Mutating a minibinder against a PIN domain-containing protein

The target is a PIN domain-containing protein from Virgisporangium, possibly a single domain of it.

Target sequence: MIGYVLDAAAMLRYGSSVELGQLLFGAVETDTVVALPLISLAEAYRRASEEQVALLDTLCGQPAVDVLTPDADDALALGGIAASVGDLNRAHAVVEAMRQRAVLLTPDADALRLELPEGWPVVEL

Starting binder sequence: MSLKEQAEEVVDKLMAGEISAEEASRLQIELYRGLDSDKEMTELYLAFMDAIDAKIDKLEEEGDEEKYRLAKQMKIKFIYNFMVEKHEFKARQ

This is the structural model for those sequences.
């Protein structure tokens, strides 16, 4: 079961965020999946330093982690969210949080909460 | 009544305060569940987006902050409902 979605900014906190490390460890214990939307992951790699690329590779290999490819059936919704949020990388994280009914983890919780249905669980990292 | 007109009616009633956000959401879902094709699903989605975007643009111009926030939140809910109903439609095919 997918319980959490990371946006690009959250992915780049892997290796430096104790909270993210604890969440990944706990997700293994509870058989909960931590999802990385592919377009958000691509943005994380685009922004990454050489050291951060290695950390992203390690993150992708974590036992609880799954990378989510866009679903063709979500294309219209993805476009609609992208128009609102301003880019596809954040839009893919929002769309996957909605599709999976998952908690969104992001350093930008205030901004992204406005792009999800009211009361959606968003946790600031 | 066309899909465009049906979407406009729901959005108009919502923004006039004649129905609640919850009622507008339910009506949108019911409209999707009555459709028989991907083409109709897309047409209805775009009709809702056109209708709510028109309201958002007008409310931003007028400075009605409360209704602007309602419309913006409702747009997100309409997109979410489309995602859910599109996947349910495909599962039934």
């Amino acid at each position: 079961m997918i319980g959490y979605v990371l946006d690009a900014a959250a992915m780049l906190r892997y290796g430096s965020s104790v909270e993210l490390g604890q969440l990944l460890f706990g997700a293994v214990e509870t058989d909960t999946v931590v999802a990385l939307p592919l377009i958000s992951l691509a943005e994380a790699y685009r922004r990454a330093s050489e050291e951060q690329v290695a950390l992203l590779d390690t993150l992708c290999g974590q036992p609880a982690v799954d990378v989510l490819t866009p679903d063709a059936d979500d294309a219209l919704a993805l476009g609609g969210i992208a128009a609102s949020v301003g880019d596809l990388n954040r839009a893919h994280a929002v769309v996957e949080a909605m599709r999976q009914r998952a908690v969104l983890l992001t350093p930008d919780a205030d901004a992204l909460r406005l792009e999800l249905p009211e009361g959606w669980p968003v946790v600031e990292l | 009544m066309s899909l465009k007109e049906q979407a406009e009616e729901v959005v108009d009633k919502l923004m006039a305060g004649e129905i609640s956000a919850e009622e507008a959401s339910r009506l949108q879902i019911e409209l999707y569940r009555g459709l028989d094709s991907d083409k109709e699903m897309t047409e209805l989605y775009l009709a809702f987006m056109d209708a709510i975007d028109a309201k958002i643009d007008k409310l931003e111009e007028e400075g009605d902050e409360e209704k602007y926030r309602l419309a913006k939140q409702m747009k997100i809910k309409f997109i979410y409902n489309f995602m859910v109903e599109k996947h349910e439609f495909k599962a039934r095919q």

All structures and outcomes here come from computed predictions and their scores, and none has been confirmed by experiment.

1. Q: In the starting binder, Tyr80 on helix 4 rests against target Met98, and Lys86 grazes target Asp73. What does Tyr80His+Lys86Glu do? A: The variant is far inferior by the score, so the starting design remains the incumbent. No reliable pose emerges. A smaller ring at 80 or an acid near target Asp73 could be responsible.

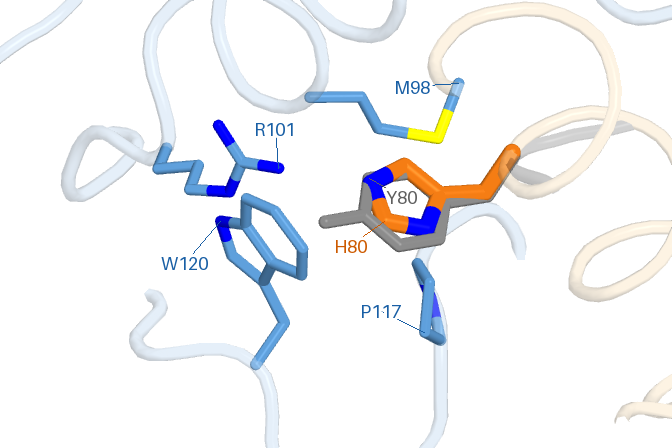
Tyr80His, overlaid on the earlier pose near target Met98, Arg101, Pro117 and Trp120, with the old side chain gray, the new one orange and target residues blue. These views use one predicted model apiece and draw its polar contacts as dashes; the text follows the consensus of the predictions, so the two can differ.

2. Q: On binder helix 3, Thr42 brushes target Leu76 and Tyr45 packs against it. How does Thr42Ser+Tyr45Phe fare? A: It is superior by the score and becomes the incumbent. Ser42 meets target Pro117 and Glu118, hydrogen-bonding to the latter's backbone, while Phe45 lies against target Met98 and Pro117. Helix 4 also changes partners, suggesting that the binder has reoriented. A ring without a hydroxyl may suit this nonpolar patch, though neither mutation is tested alone.

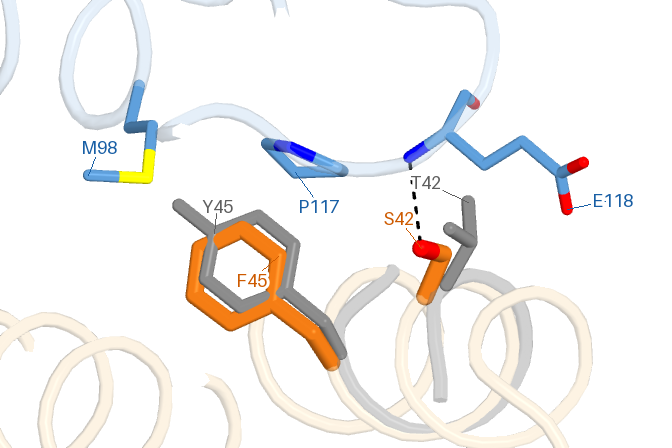
Thr42Ser+Tyr45Phe beside target Met98, Pro117 and Glu118, with the old binder overlaid on the new pose.

3. Q: Binder Phe45 covers target Met98 and Pro117, while Lys90 just reaches target Leu114. What follows from Phe45Glu+Lys90Asp? A: By the score, it is far inferior to the incumbent. The pose shifts, leaving Glu45 skimming target Leu76 and Asp90 near the like-charged target Asp73. Contacts form elsewhere, but binder Met83 loses target Met98. Lost aromatic packing and charge repulsion probably both contribute.

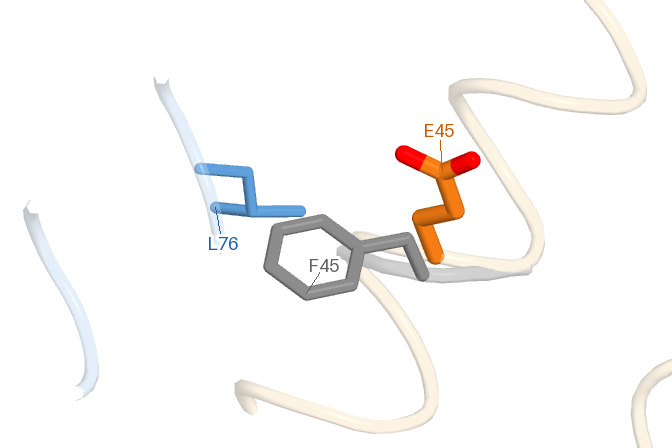
Phe45Glu and target Leu76, with the old binder overlaid on the new pose.

4. Q: Binder Ile76 sits against target Asp74 and Ala77, and Phe82 against target Met98, Leu116 and Pro117. How does Ile76Arg+Phe82Asn compare? A: It proves far inferior by the score, and the binder cannot be placed with confidence. Making both side chains polar plausibly strips helix 4 of much of its nonpolar contact surface.

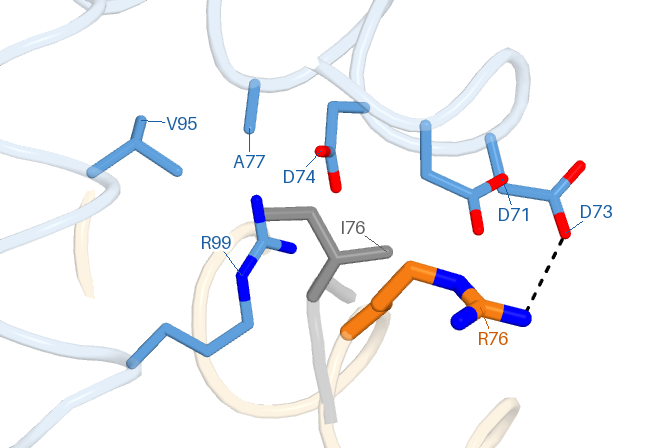
Ile76Arg among target Asp73, Asp74, Ala77, Val95 and Arg99.

5. Q: Binder Lys75 lies along target Arg99 and hydrogen-bonds to its backbone, while Ile76 contacts target Asp74 and Ala77. What happens with Lys75Leu+Ile76Asp? A: The score rates this pair far inferior. Leu75 hardly reaches target Arg99. Asp76 forms a salt bridge with that arginine but also sits near target Asp74. Repulsion and the lost hydrogen bond likely outweigh the gains, which include binder Leu46 meeting target Trp120.

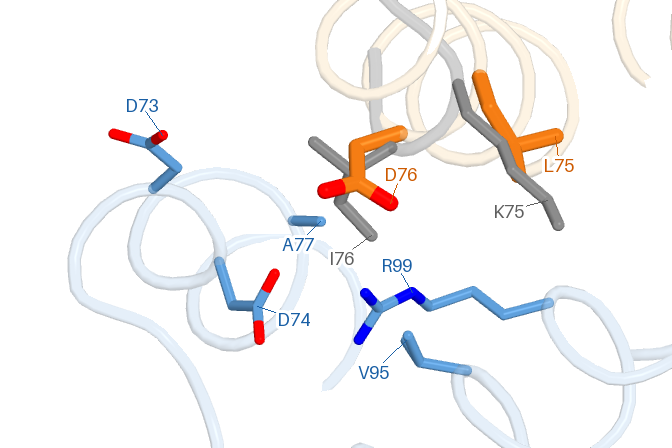
Lys75Leu+Ile76Asp with target Asp74, Ala77 and Arg99.

6. Q: Binder Gln73 touches and hydrogen-bonds to target Asp73, and Lys75 bonds to the backbone of target Arg99. Where does Gln73Arg+Lys75Trp stand? A: It is far inferior to the incumbent by the score. Arg73 makes only glancing contact with target Asp73 despite their opposite charges. Trp75 leans on target Arg99 without the backbone bond. Losing both hydrogen bonds may explain the result.

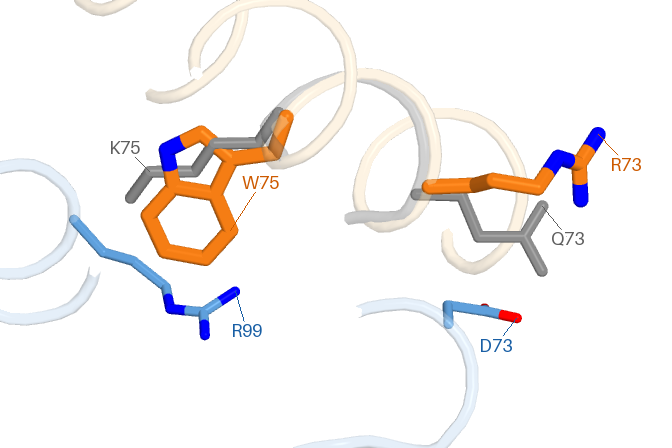
Gln73Arg+Lys75Trp beside target Asp73 and Arg99.

7. Q: On binder helix 3, Leu46 lightly touches target Arg101 and Trp120, and Asp53 forms a salt bridge with that arginine. What is the effect of Leu46Met+Asp53Gln? A: A design far inferior by the score results. Met46 settles against target Arg101, Pro117 and Trp120, but Gln53 has no lasting partner. The added packing apparently cannot make up for the lost charge pair.

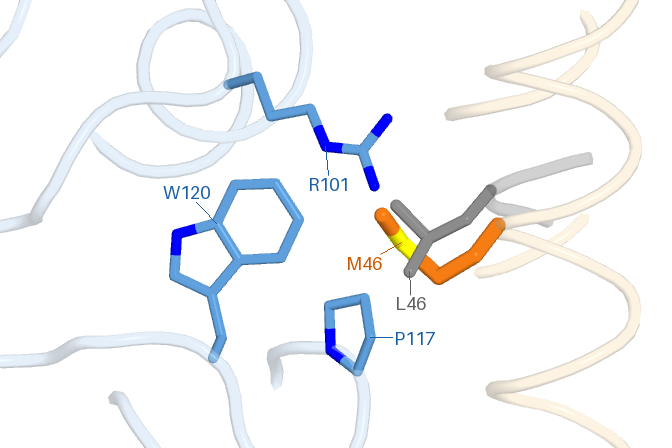
Leu46Met with target Arg101, Pro117 and Trp120.

8. Q: The backbone of binder Met49 hydrogen-bonds to target Arg101, with which binder Asp50 forms a salt bridge. How does Met49Trp+Asp50Trp do? A: By the score, the variant is far inferior. Trp49 bonds to the backbone of target Met98 and Arg99 and rests on target Arg99 and Arg101. Trp50 also contacts target Arg101, but cannot pair with its charge. As in trial 7, this arginine seems better served by an acid than by bulk.

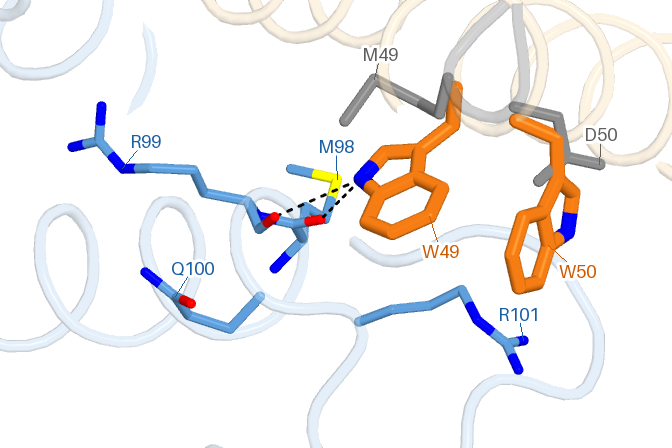
Met49Trp+Asp50Trp beside target Met98, Arg99, Gln100 and Arg101.

9. Q: Binder Gln73 hydrogen-bonds to target Asp73, and Tyr80 now rests on target Ala77. What comes of Gln73Ala+Tyr80Met? A: The pair is inferior by the score. Ala73 makes no consistent contact, while Met80 reaches target Leu76 as well as Ala77. The cost could lie in the missing hydrogen bond, the missing ring or both.

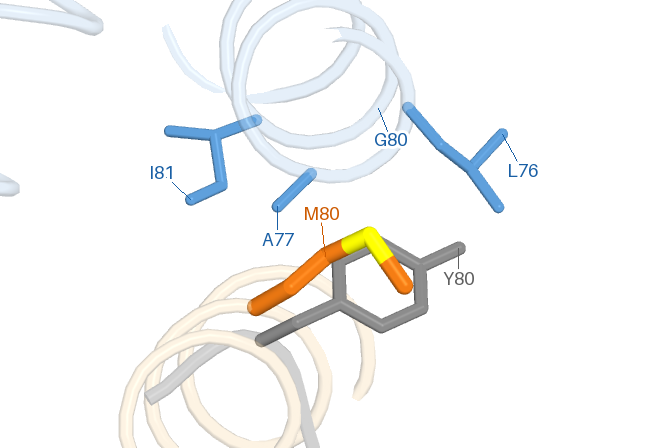
Tyr80Met with target Leu76, Ala77, Gly80 and Ile81.

10. Q: Binder Ile79 nestles against target Met98 and Arg99, and Tyr80 against target Ala77. What does Ile79Phe+Tyr80Glu bring? A: It comes out far inferior by the score, with no dependable pose from which to read contacts. Phenylalanine may crowd position 79, and glutamate may be a poor match for the nonpolar surface facing position 80.

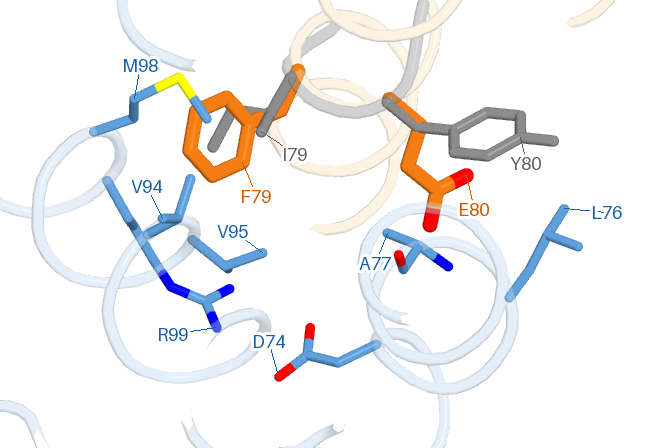
Ile79Phe+Tyr80Glu, overlaid on the earlier pose near target Leu76, Ala77, Met98 and Arg99.

11. Q: Binder Asp38 lies near the like-charged target Glu118, and Val84 has no persistent target contact. How does Asp38Glu+Val84Pro turn out? A: The score marks it as far inferior. Glu38 grazes target Glu118, and Pro84 gains no partner. Binder Lys86 acquires a bond to the backbone of target Leu114, but binder Met83 loses target Met98. Proline lacks the backbone NH used in helical hydrogen bonding, so it may distort helix 4.

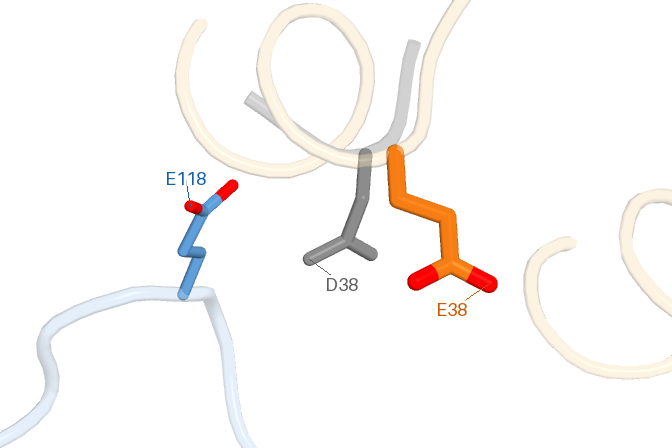
Asp38Glu beside target Glu118.

12. Q: Binder Tyr80 contacts target Ala77, and Phe82 fits against target Met98, Leu116 and Pro117. What about Tyr80Met+Phe82Trp? A: This combination is far inferior by the score. Met80 adds target Leu76, Trp82 adds target Glu115, and further contacts appear elsewhere, so the contacts do not explain the decline. Tryptophan may be too large, but Tyr80Met also features in the inferior design of trial 9.

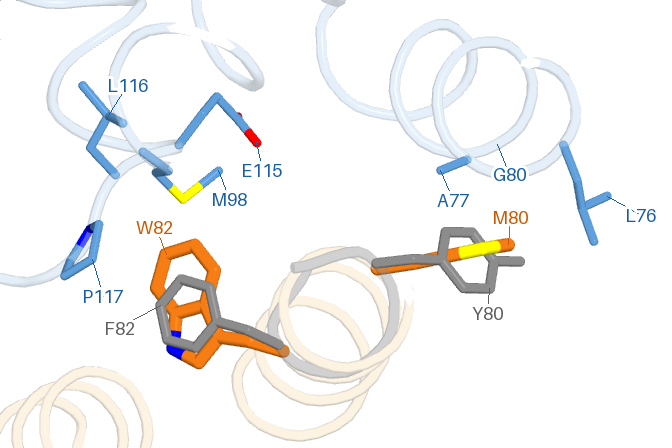
Tyr80Met+Phe82Trp with target Leu76, Ala77, Met98, Glu115, Leu116 and Pro117.

13. Q: Binder Ser42 touches target Pro117 and bonds to the backbone of target Glu118, while Lys86 lies against target Glu115. How does Ser42Glu+Lys86Glu compare? A: It is inferior to the incumbent by the score. The binder shifts, putting Glu42 on target Leu76 and Glu86 at the edge of target Asp73, which gains a salt bridge to binder Lys90. The new acids are plausibly unwelcome beside the target loop bearing Glu118.

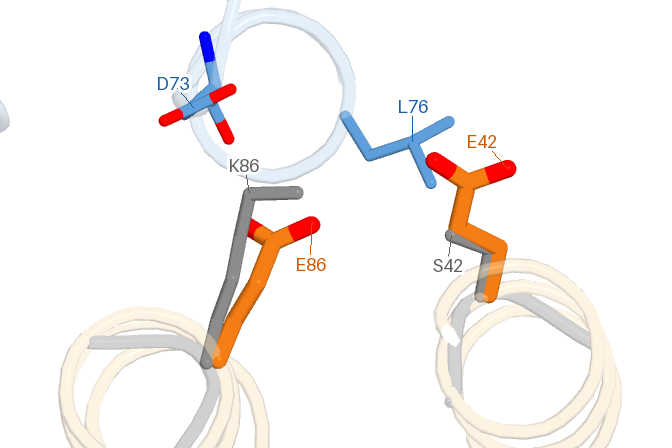
Ser42Glu+Lys86Glu near target Asp73 and Leu76, with the old binder overlaid on the new pose.

14. Q: Binder Gln73 hydrogen-bonds to target Asp73, and Lys90 makes faint contact with target Leu114. What does Gln73Lys+Lys90Arg do? A: Superior by the score, it replaces the incumbent. Lys73 still touches target Asp73, though without the hydrogen bond. Arg90 packs against target Leu114 and bonds to its backbone. Arginine's reach and hydrogen-bond donors may supply the gain, but the two mutations are not tested separately.

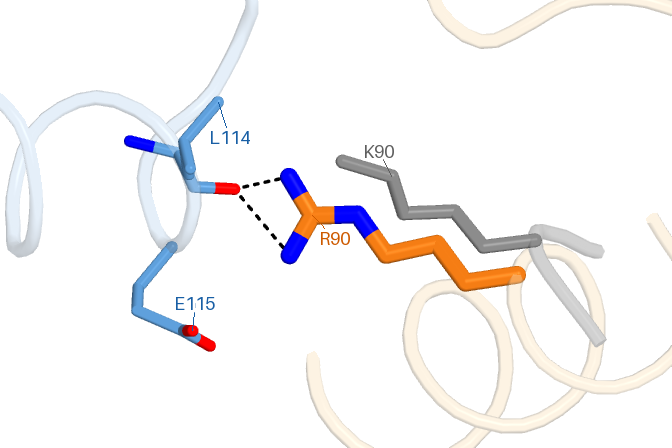
Lys90Arg beside target Leu114 and Glu115.

15. Q: Binder Leu46 only brushes target Arg101 and Trp120, and Met49 now touches target Met98, Arg99 and Arg101 just as lightly. What follows from Leu46Ala+Met49Glu? A: The outcome is far inferior by the score. The binder adopts another pose, in which Ala46 has no stable contact and Glu49 skims target Gly80. Even light nonpolar contacts may help seat helix 3, or the added charge may displace it.

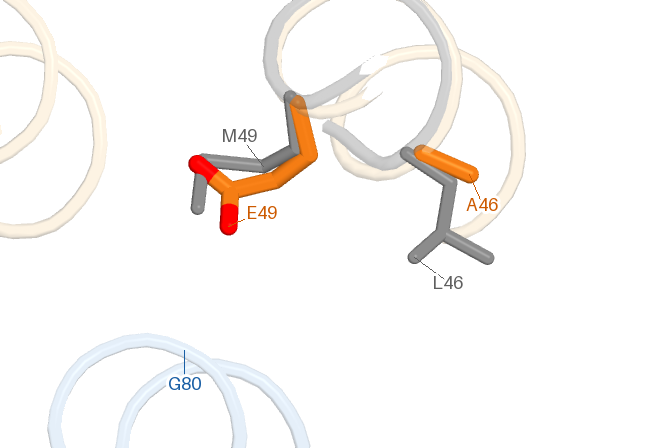
Leu46Ala+Met49Glu and target Gly80, with the old binder overlaid on the new pose.

16. Q: Binder Asp38 grazes target Glu118, while Met83 packs among target Ile81, Val94, Met98 and Glu115. How does Asp38Glu+Met83Ala fare? A: The score rates it superior, and both mutations are kept. Glu38 still only grazes target Glu118, and Ala83 retains just target Ile81. Binder Lys86, however, gains hydrogen bonds to the backbone of target Leu114 and Glu115. The smaller residue may let helix 4 settle closer, though a contribution from Glu38 cannot be excluded.

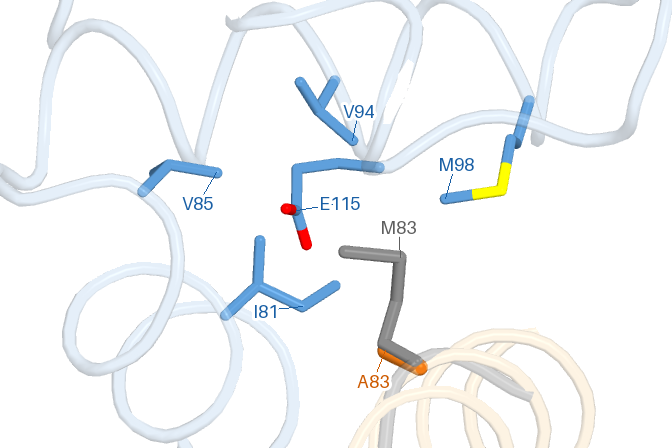
Met83Ala among target Ile81, Val85, Val94, Met98 and Glu115.

The best design overall carries Asp38Glu+Thr42Ser+Tyr45Phe+Gln73Lys+Met83Ala+Lys90Arg. It is far superior to the start by the score, and its interface is predicted with confidence.

Final binder sequence: MSLKEQAEEVVDKLMAGEISAEEASRLQIELYRGLDSEKEMSELFLAFMDAIDAKIDKLEEEGDEEKYRLAKKMKIKFIYNFAVEKHEFRARQ

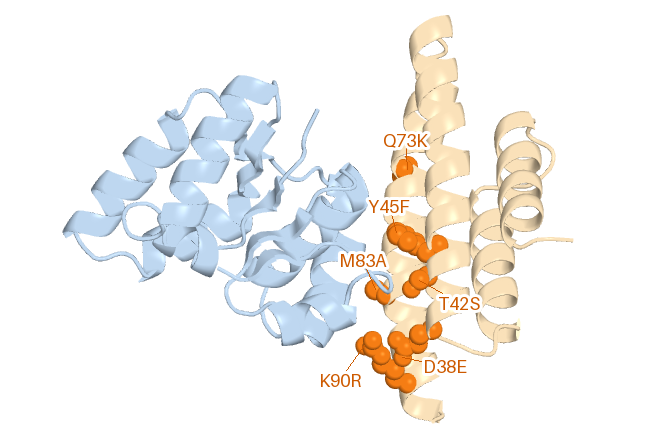
The whole final complex, with the target pale blue, the binder pale orange and side chains that differ from the start as orange spheres.

The predictions favor a nonpolar center built from binder helices 3 and 4. Phe45 and Phe82 cover target Met98 and Pro117, Ile79 meets target Met98 and Arg99, and Ile76 and Tyr80 lie around target Ala77. A small side chain at binder position 83 suffices against target Ile81.

Around that center, they favor polar groups with specific partners. Binder Asp50 and Asp53 pair with target Arg101, Ser42 bonds to the backbone of target Glu118, and Lys75 to that of target Arg99. Long basic side chains suit binder positions 86 and 90: Lys86 bonds to the target backbone from Leu114 to Leu116, and Arg90 bonds to that of target Leu114 while forming a salt bridge with target Glu115.

The predictions disfavor charges in the nonpolar center, acids at binder positions 42, 49, 86 and 90, proline within helix 4, and trading salt bridges or hydrogen bonds for bulk. Because every trial pairs two mutations, these preferences for single positions remain inferences.